Point mutations in a minibinder against an Actinomycetes SCP orthologue domain-containing protein

The target was a bacterial SCP orthologue domain-containing protein from Actinomycetes, possibly a single domain of it, with the sequence: MARRRIDPGEGERTVAQWQADRASPAEVRTAVRYTLEELAERVPGTSVEVRVPPAGVVQVIEGPRHTRGTPPNVVETDQQTWLRLVTGQLTWAQALATGAVSASGQRADLDAVLPLFVR

Its binding site combined strand residues with proline-containing loops and arginines from a helix. The starting design was a 68-residue minibinder with the sequence: DEALEKLKNIYAGNQEDEYRTDRTEMLNWLFDKGVSDEEWYKFYKGEMPFEEALKYFREFMEWKKKQQ

This is the structural model for those sequences.
């Protein structure tokens, strides 16, 4: 589904501001929204829902077969944790172990697709 | 009434792909529309009164049709 996209230059700038610990709350939301859009573009699909309120929600990753009666695949986390994951400051395994990310469903696993930005 | 039927299913917690996609797109549309974080969270948590959500959802569906 086509969707308005944050300008890559602005998105990248807000991520850099966050990494430098200088992002405003609005810049954090923009960085989160941009990185969610980047994930959905890199691994398009509808099998996993990634929720980072209040900045946004995306569906990502092509699903193989639906398993009848199983819960949907959902990843939920906060804005700071999400930015740490996409920039490589926190690994997927670390986020799960500490409870910083909630992952439910058999295929709610982002390990293979993170980080998005190595800086 | 398509909007009414879809929103009833979303509020009932129907996990079928169609309704999950509609909910996700609605959430992103609400963000783009500029609703407050409080209103966004109300819909996200299923706490927005149905009639209020239906008003937004009808606008969302009109917007979505224009994207096609």
């Amino acid at each position: 589904m086509a969707r308005r996209r944050i300008d890559p230059g602005e998105g990248e700038r807000t991520v850099a501001q966050w990494q430098a610990d200088r992002a405003s709350p609005a810049e954090v939301r923009t960085a989160v929204r941009y990185t969610l859009e980047e994930l959905a573009e890199r691994v398009p699909g509808t099998s996993v829902e990634v929720r980072v309120p209040p900045a946004g929600v995306v569906q990502v990753i092509e699903g193989p077969r639906h398993t009848r009666g199983t819960p949907p695949n959902v990843v939920e986390t906060d804005q700071q944790t999400w930015l740490r994951l996409v920039t490589g400051q926190l690994t997927w395994a670390q986020a799960l172990a500490t409870g910083a990310v909630s992952a439910s469903g058999q295929r709610a696993d982002l390990d293979a697709v993170l980080p998005l930005f190595v800086r | 009434d398509e909007a009414l039927e879809k929103l009833k299913n979303i509020y009932a917690g129907n996990q079928e792909d169609e309704y999950r996609t509609d909910r996700t797109e609605m959430l992103n549309w609400l963000f783009d529309k500029g609703v407050s974080d409080e209103e966004w969270y109300k819909f996200y948590k299923g706490e927005m009164p149905f009639e209020e959500a239906l008003k937004y959802f009808r606008e969302f569906m009109e917007w979505k049709k224009k994207q096609q």

All structures and effects on binding described here came from a structure prediction model, not from laboratory measurement.

In the starting complex, binder helix 2 lay against the target's strands. Binder T21 hydrogen-bonded to target Q59, binder R23 paired with target E49, and binder T24, L27 and N28 all met target V57. Binder N28, F31 and D32 contacted target R33. From helix 3, D37 formed a salt bridge with target R29, while binder W40, Y41 and Y44 gathered around the target's P53 and P54 loop. Binder Q15, in a loop, rested on target P72. Each variant was made from and compared with the best design so far, called the parent.

Incorporating Y44->K was predicted to reduce affinity sharply. In binder helix 3, the tyrosine had lain against target R51 and P53 and hydrogen-bonded to target E76. With lysine, the binder could not be placed reliably. Although lysine could in principle pair with E76, it probably made a poor substitute for a flat ring against proline and arginine.

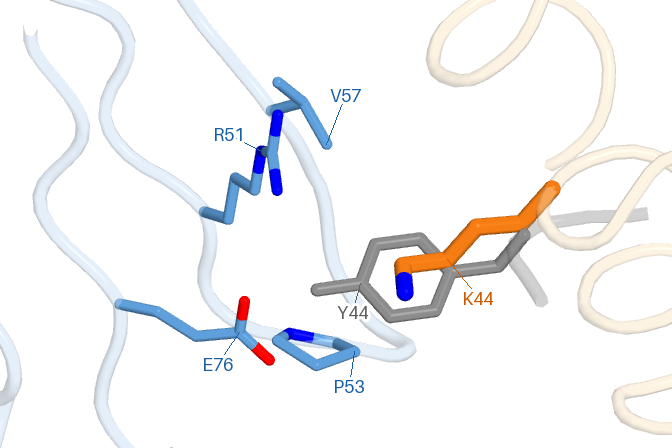
Y44->K beside target R51, P53, V57 and E76, with the old side chain in gray, the new one in orange and target residues in blue. Dashes in these pictures mark polar contacts in a single prediction; the text counts only contacts that most of the models share.

Under N28->Y, predicted affinity for the target went down steeply. This helix 2 asparagine had contacted target R33 and hydrogen-bonded to the backbone of target V57. The variant gave no dependable binding mode, suggesting that a large ring did not fit where a small amide had approached the target's main chain.

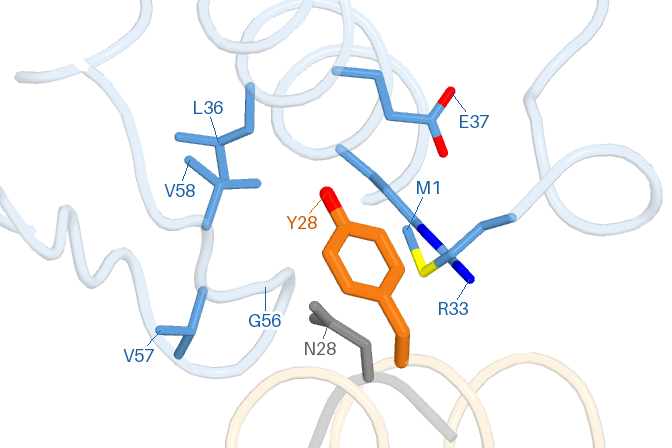
N28->Y with nearby target residues including R33, G56, V57 and V58.

In terms of predicted binding, Y41->M made the binder superior to the parent. Methionine in helix 3 covered target P53 and P54, as tyrosine had. Elsewhere, binder D17 gained contact with target R65 and H66, including a hydrogen bond to the H66 backbone. A flexible nonpolar side chain may have suited the prolines while letting the binder settle more favorably. The mutation was carried forward.

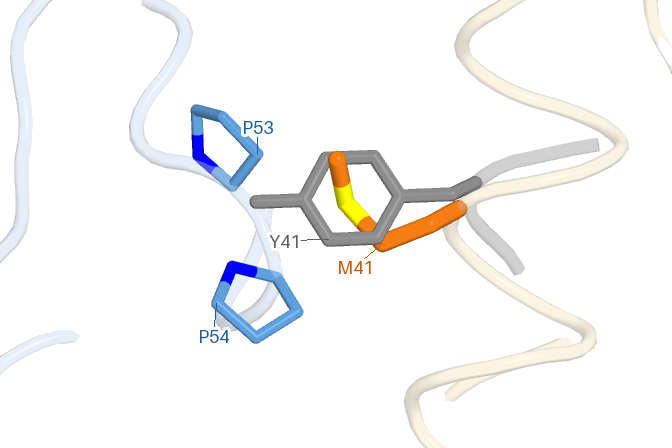
Y41->M beside target P53 and P54.

With F31->Y, binding to the target was expected to be better. Phenylalanine in helix 2 had touched target R33 and A55, whereas tyrosine touched only R33. Binder R20 traded its contacts with target E49 and P72 for a hydrogen bond to the target T46 backbone, and binder Y44 reached target V57. A more polar ring may have suited the arginine-rich surroundings, but the contacts gave no clear cause. The new parent carried Y41->M + F31->Y.

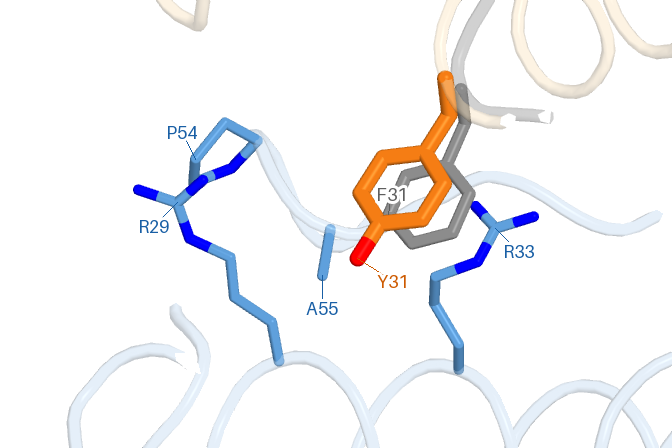
F31->Y beside target R29, R33, P54 and A55.

When Y31->E was tried, modelled binding dropped. Glutamate still lay against target R33 and added salt bridges to target R5 and R33. However, binder R20 and N28 lost their hydrogen bonds to the target backbone at T46 and V57, respectively. Charge pairing apparently did not make up for those bonds and the aromatic ring, and Y31 was retained.

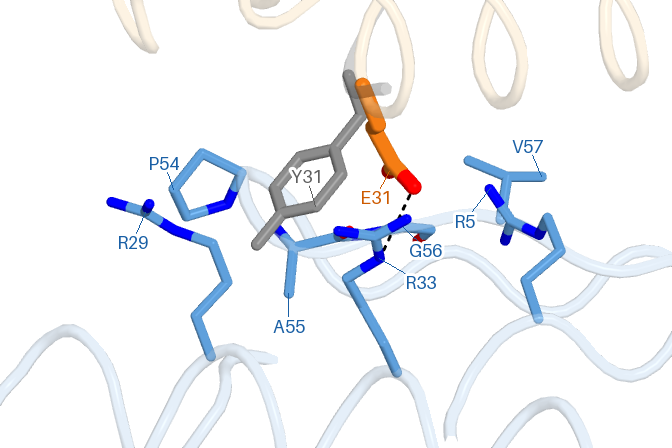
Y31->E with nearby target residues including R5, R29, R33 and A55.

Incorporating Q67->N left predicted affinity essentially unaltered. Neither amide made lasting contact with the target from this position in binder helix 4. The hydrogen bond from binder R20 to target T46 disappeared, which suggested that this bond mattered little by itself. The mutation was not kept.

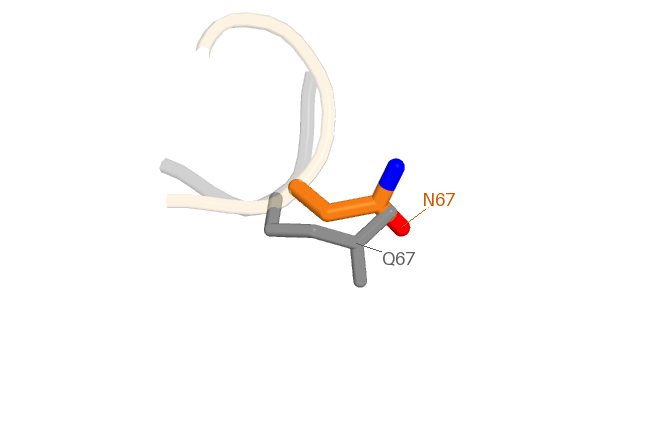
Q67->N, with no target residue near enough to be shown.

Under Y44->W, computed affinity went down markedly. Tyrosine had contacted target R51, P53 and V57 and hydrogen-bonded to target E76, but tryptophan yielded no trustworthy complex. Aromatic character alone seemed insufficient, perhaps because the indole was too bulky or could not reproduce the hydroxyl's geometry.

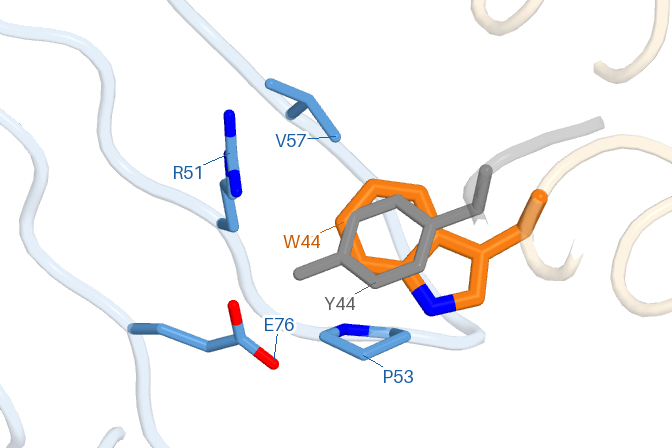
Y44->W beside target R51, P53, V57 and E76.

In terms of modelled binding, Y44->I made the binder far inferior to the parent. Isoleucine kept contact with target R51 but lost target P53, V57 and E76, and binder W40 also came away from V57. A shorter, branched hydrophobic side chain probably lacked both the reach and the polar tip for this site.

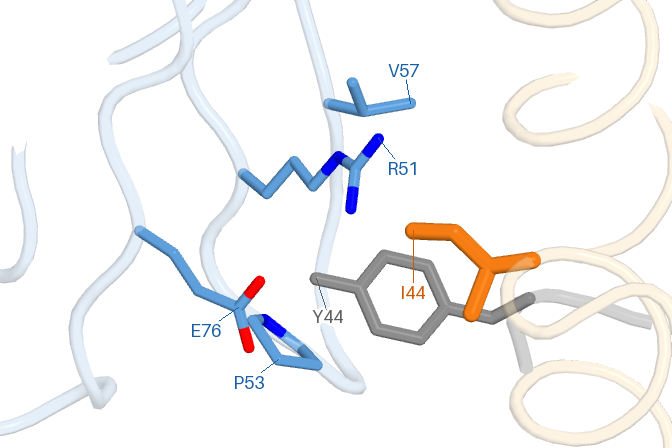
Y44->I beside target R51, P53, V57 and E76.

With R23->H, binding was expected to be comparable to the parent's. The helix 2 arginine had formed a salt bridge with target E49 while sitting near the positive charge of target R51. Histidine made no persistent contact, and binder R20 took over the pairing with E49. That replacement, together with relief of repulsion, may have offset the loss. The parent was unchanged.

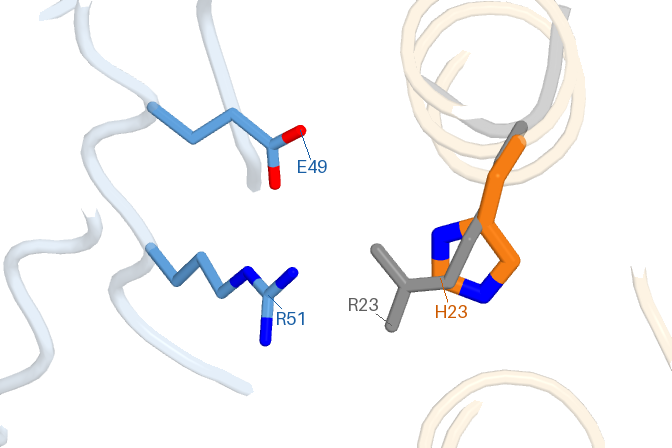
R23->H beside target E49 and R51.

When D37->N was tried, modelled binding held steady. In binder helix 3, asparagine replaced the salt bridge to target R29 with a hydrogen bond and close packing, and it stayed against target P54. Binder R20 moved from target T46 to E49 and P72, binder T24 left target Q59, and binder D32 lost its salt bridge with target R33. A neutral polar partner for R29 thus appeared adequate, although the mutation was not adopted.

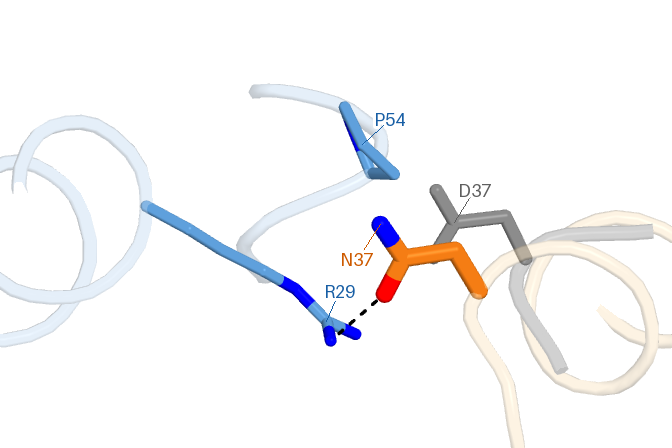
D37->N beside target R29 and P54.

Incorporating T24->W was predicted to reduce affinity greatly. Like threonine, tryptophan in helix 2 lay across target V57, V58 and Q59. Binder R20 exchanged target T46 for P72, and binder Y31 and D37 gained packing against target A55 and R29, respectively. These contacts did not explain so large a loss, though a bulky ring may have strained the fit of helix against strand.

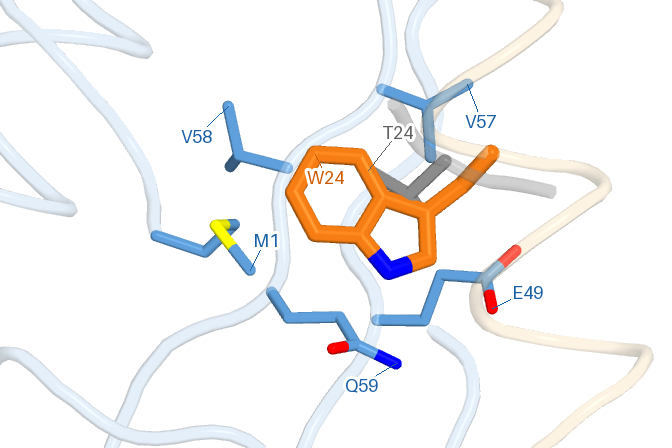
T24->W with nearby target residues including E49, V57, V58 and Q59.

Under D32->S, predicted affinity went down. The helix 2 aspartate had formed salt bridges with target R5 and R33, whereas serine only grazed target R4. New packing of binder D37 against target R29 did not compensate. Negative charge at this position probably helped by complementing the target's cluster of arginines.

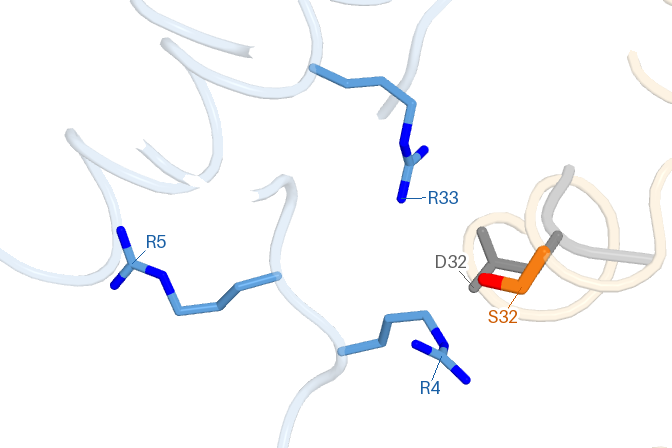
D32->S beside target R4, R5 and R33.

In terms of computed binding, R20->H left the binder far inferior to the parent. The helix 2 arginine had hydrogen-bonded to the target T46 backbone. Histidine instead hydrogen-bonded to target E49 and lay against it and target Q59, while binder T24 gave up Q59 and bonded to E49. The contacts did not account for the size of the drop, since other variants had lost the T46 bond harmlessly. Arginine's length or charge may have been what mattered.

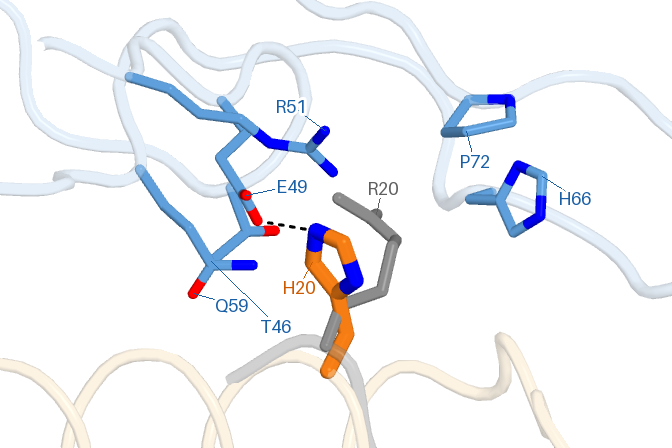
R20->H with nearby target residues including T46, E49, R51 and Q59.

With N28->T, binding was expected to be poorer. Asparagine had hydrogen-bonded to target R33 and the target V57 backbone, but threonine only brushed target R5 and V57. Binder R20 also lost its bond to target T46. Together with the tyrosine variant, this suggested that the position depended on both the size and the bonding geometry of the amide.

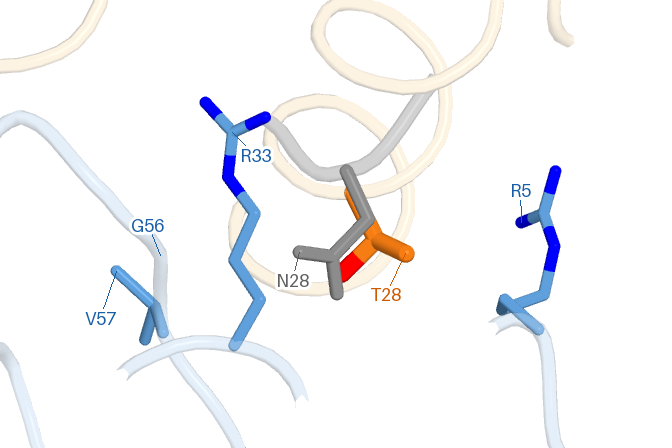
N28->T beside target R5, R33, G56 and V57.

When W40->L was tried, modelled binding dropped sharply. The helix 3 tryptophan had spanned target P53, P54, G56 and V57, and with leucine no reliable arrangement of the complex emerged. Leucine, though hydrophobic, presumably could not replace the broad, flat face of the indole over this proline and glycine patch.

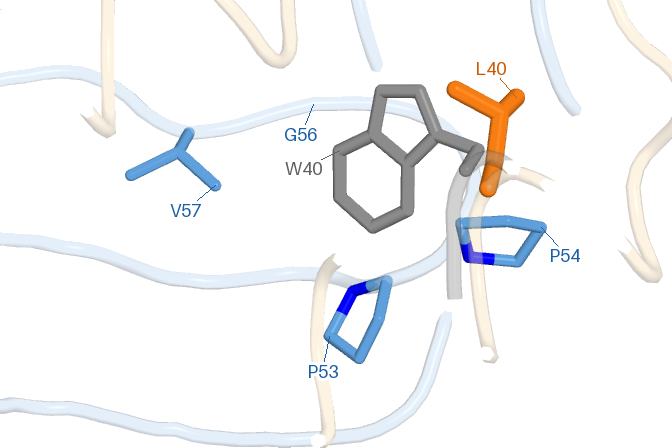
W40->L beside target P53, P54, G56 and V57.

Incorporating Y44->G was predicted to reduce affinity severely. Glycine held none of the tyrosine's contacts with target R51, P53, V57 and E76. As with isoleucine, binder W40 also lost target V57, suggesting that Y44 supported the neighboring tryptophan in addition to making its own contacts.

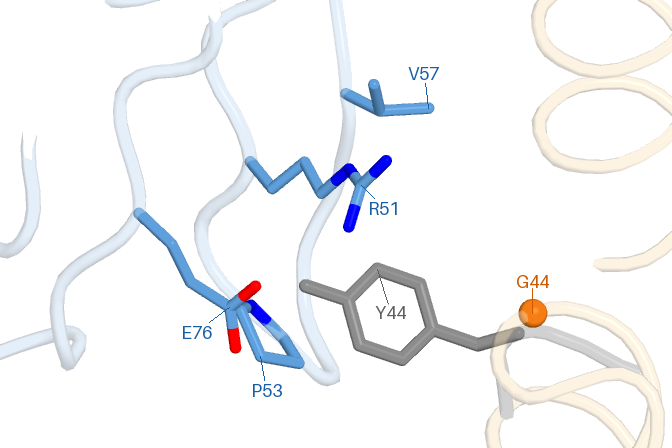
Y44->G beside target R51, P53, V57 and E76.

Under W40->T, computed affinity went down. Of the tryptophan's partners, threonine kept only target P54, and the binder shifted on the target. Binder Q15, R20 and T21 lost contacts with target P72, T46 and Q59, respectively. Binder D17 gained a hydrogen bond to target H66, and binder R20 paired with target E49 near the like charge of target R51. This alternative placement may explain why the penalty was smaller than with leucine.

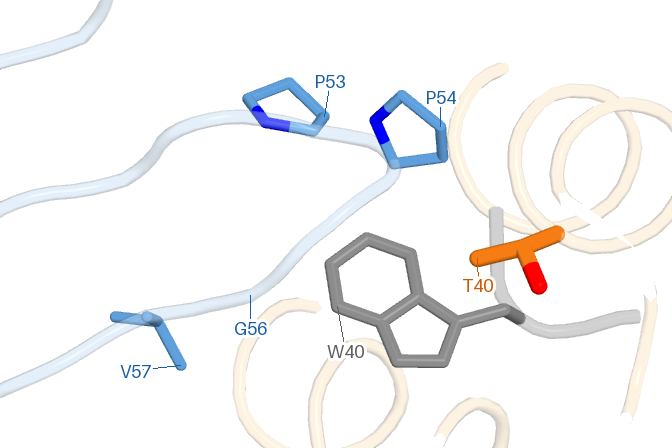
W40->T beside target P53, P54, G56 and V57.

In terms of predicted binding, Q15->N made the binder superior to the parent. In the binder loop, glutamine had rested on target H66 and P72. Asparagine kept P72 and formed a hydrogen bond to the target T70 backbone, while binder E16, R20 and Y31 gained contacts with target R68, H66 and A55, respectively. The shorter side chain probably placed its amide better and let the two loops fit more closely. The mutation was carried forward.

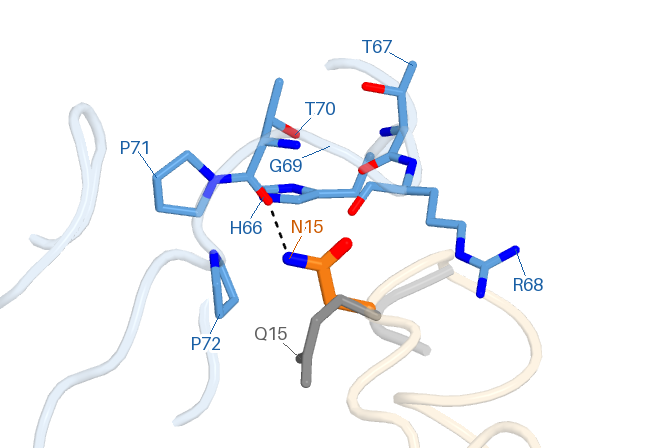
Q15->N with nearby target residues including H66, R68, T70 and P72.

With L27->Y, binding was expected to be comparable to that of the new parent. Leucine in helix 2 had only skimmed target V57, whereas tyrosine sat against it, and binder N15 gained a main-chain hydrogen bond with the backbone of target R68. The added contacts brought no clear predicted benefit, and L27 was retained.

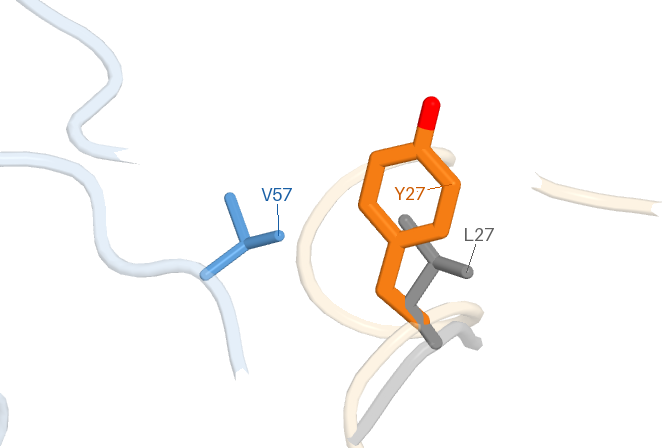
L27->Y beside target V57.

The best design overall carried Q15->N + F31->Y + Y41->M. It was predicted to bind far better than the starting design, and its interface was modelled with confidence. Its sequence was: DEALEKLKNIYAGNNEDEYRTDRTEMLNWLYDKGVSDEEWMKFYKGEMPFEEALKYFREFMEWKKKQQ

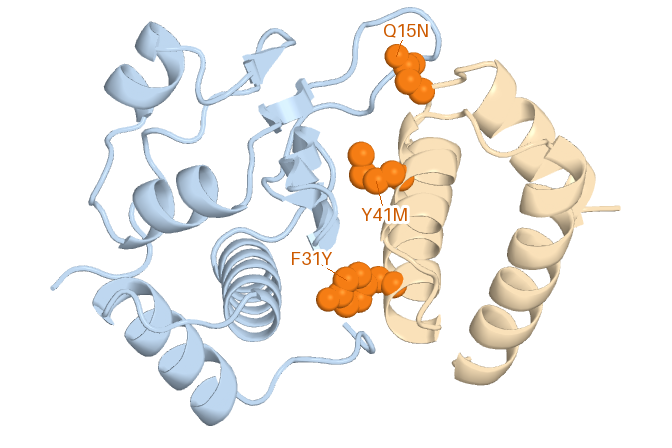
The whole final complex, with the target in pale blue, the binder in pale orange and the side chains changed by Q15->N + F31->Y + Y41->M as orange spheres.

Taken together, the predictions favored a binder anchored by W40 and Y44 around target P53 and P54, with tryptophan supplying a broad face and tyrosine both a ring and a hydroxyl for target E76. Along helix 2, they favored arginine at 20, compact threonine at 24 against the strand, asparagine at 28 for the target V57 backbone, and aspartate at 32 facing the target's arginines. Predicted gains came from modest changes around this core: flexible, nonpolar methionine at 41, tyrosine at 31, and a short amide at 15 that reached the target T70 backbone. Binder positions 23, 27, 37 and 67 each tolerated the one substitution tried. The predictions argued against replacing Y44, shrinking W40, placing large rings at 24 or 28, and using histidine at 20, threonine at 28 or serine at 32. They also disfavored trading the ring at 31 for an acid, even though it formed new salt bridges.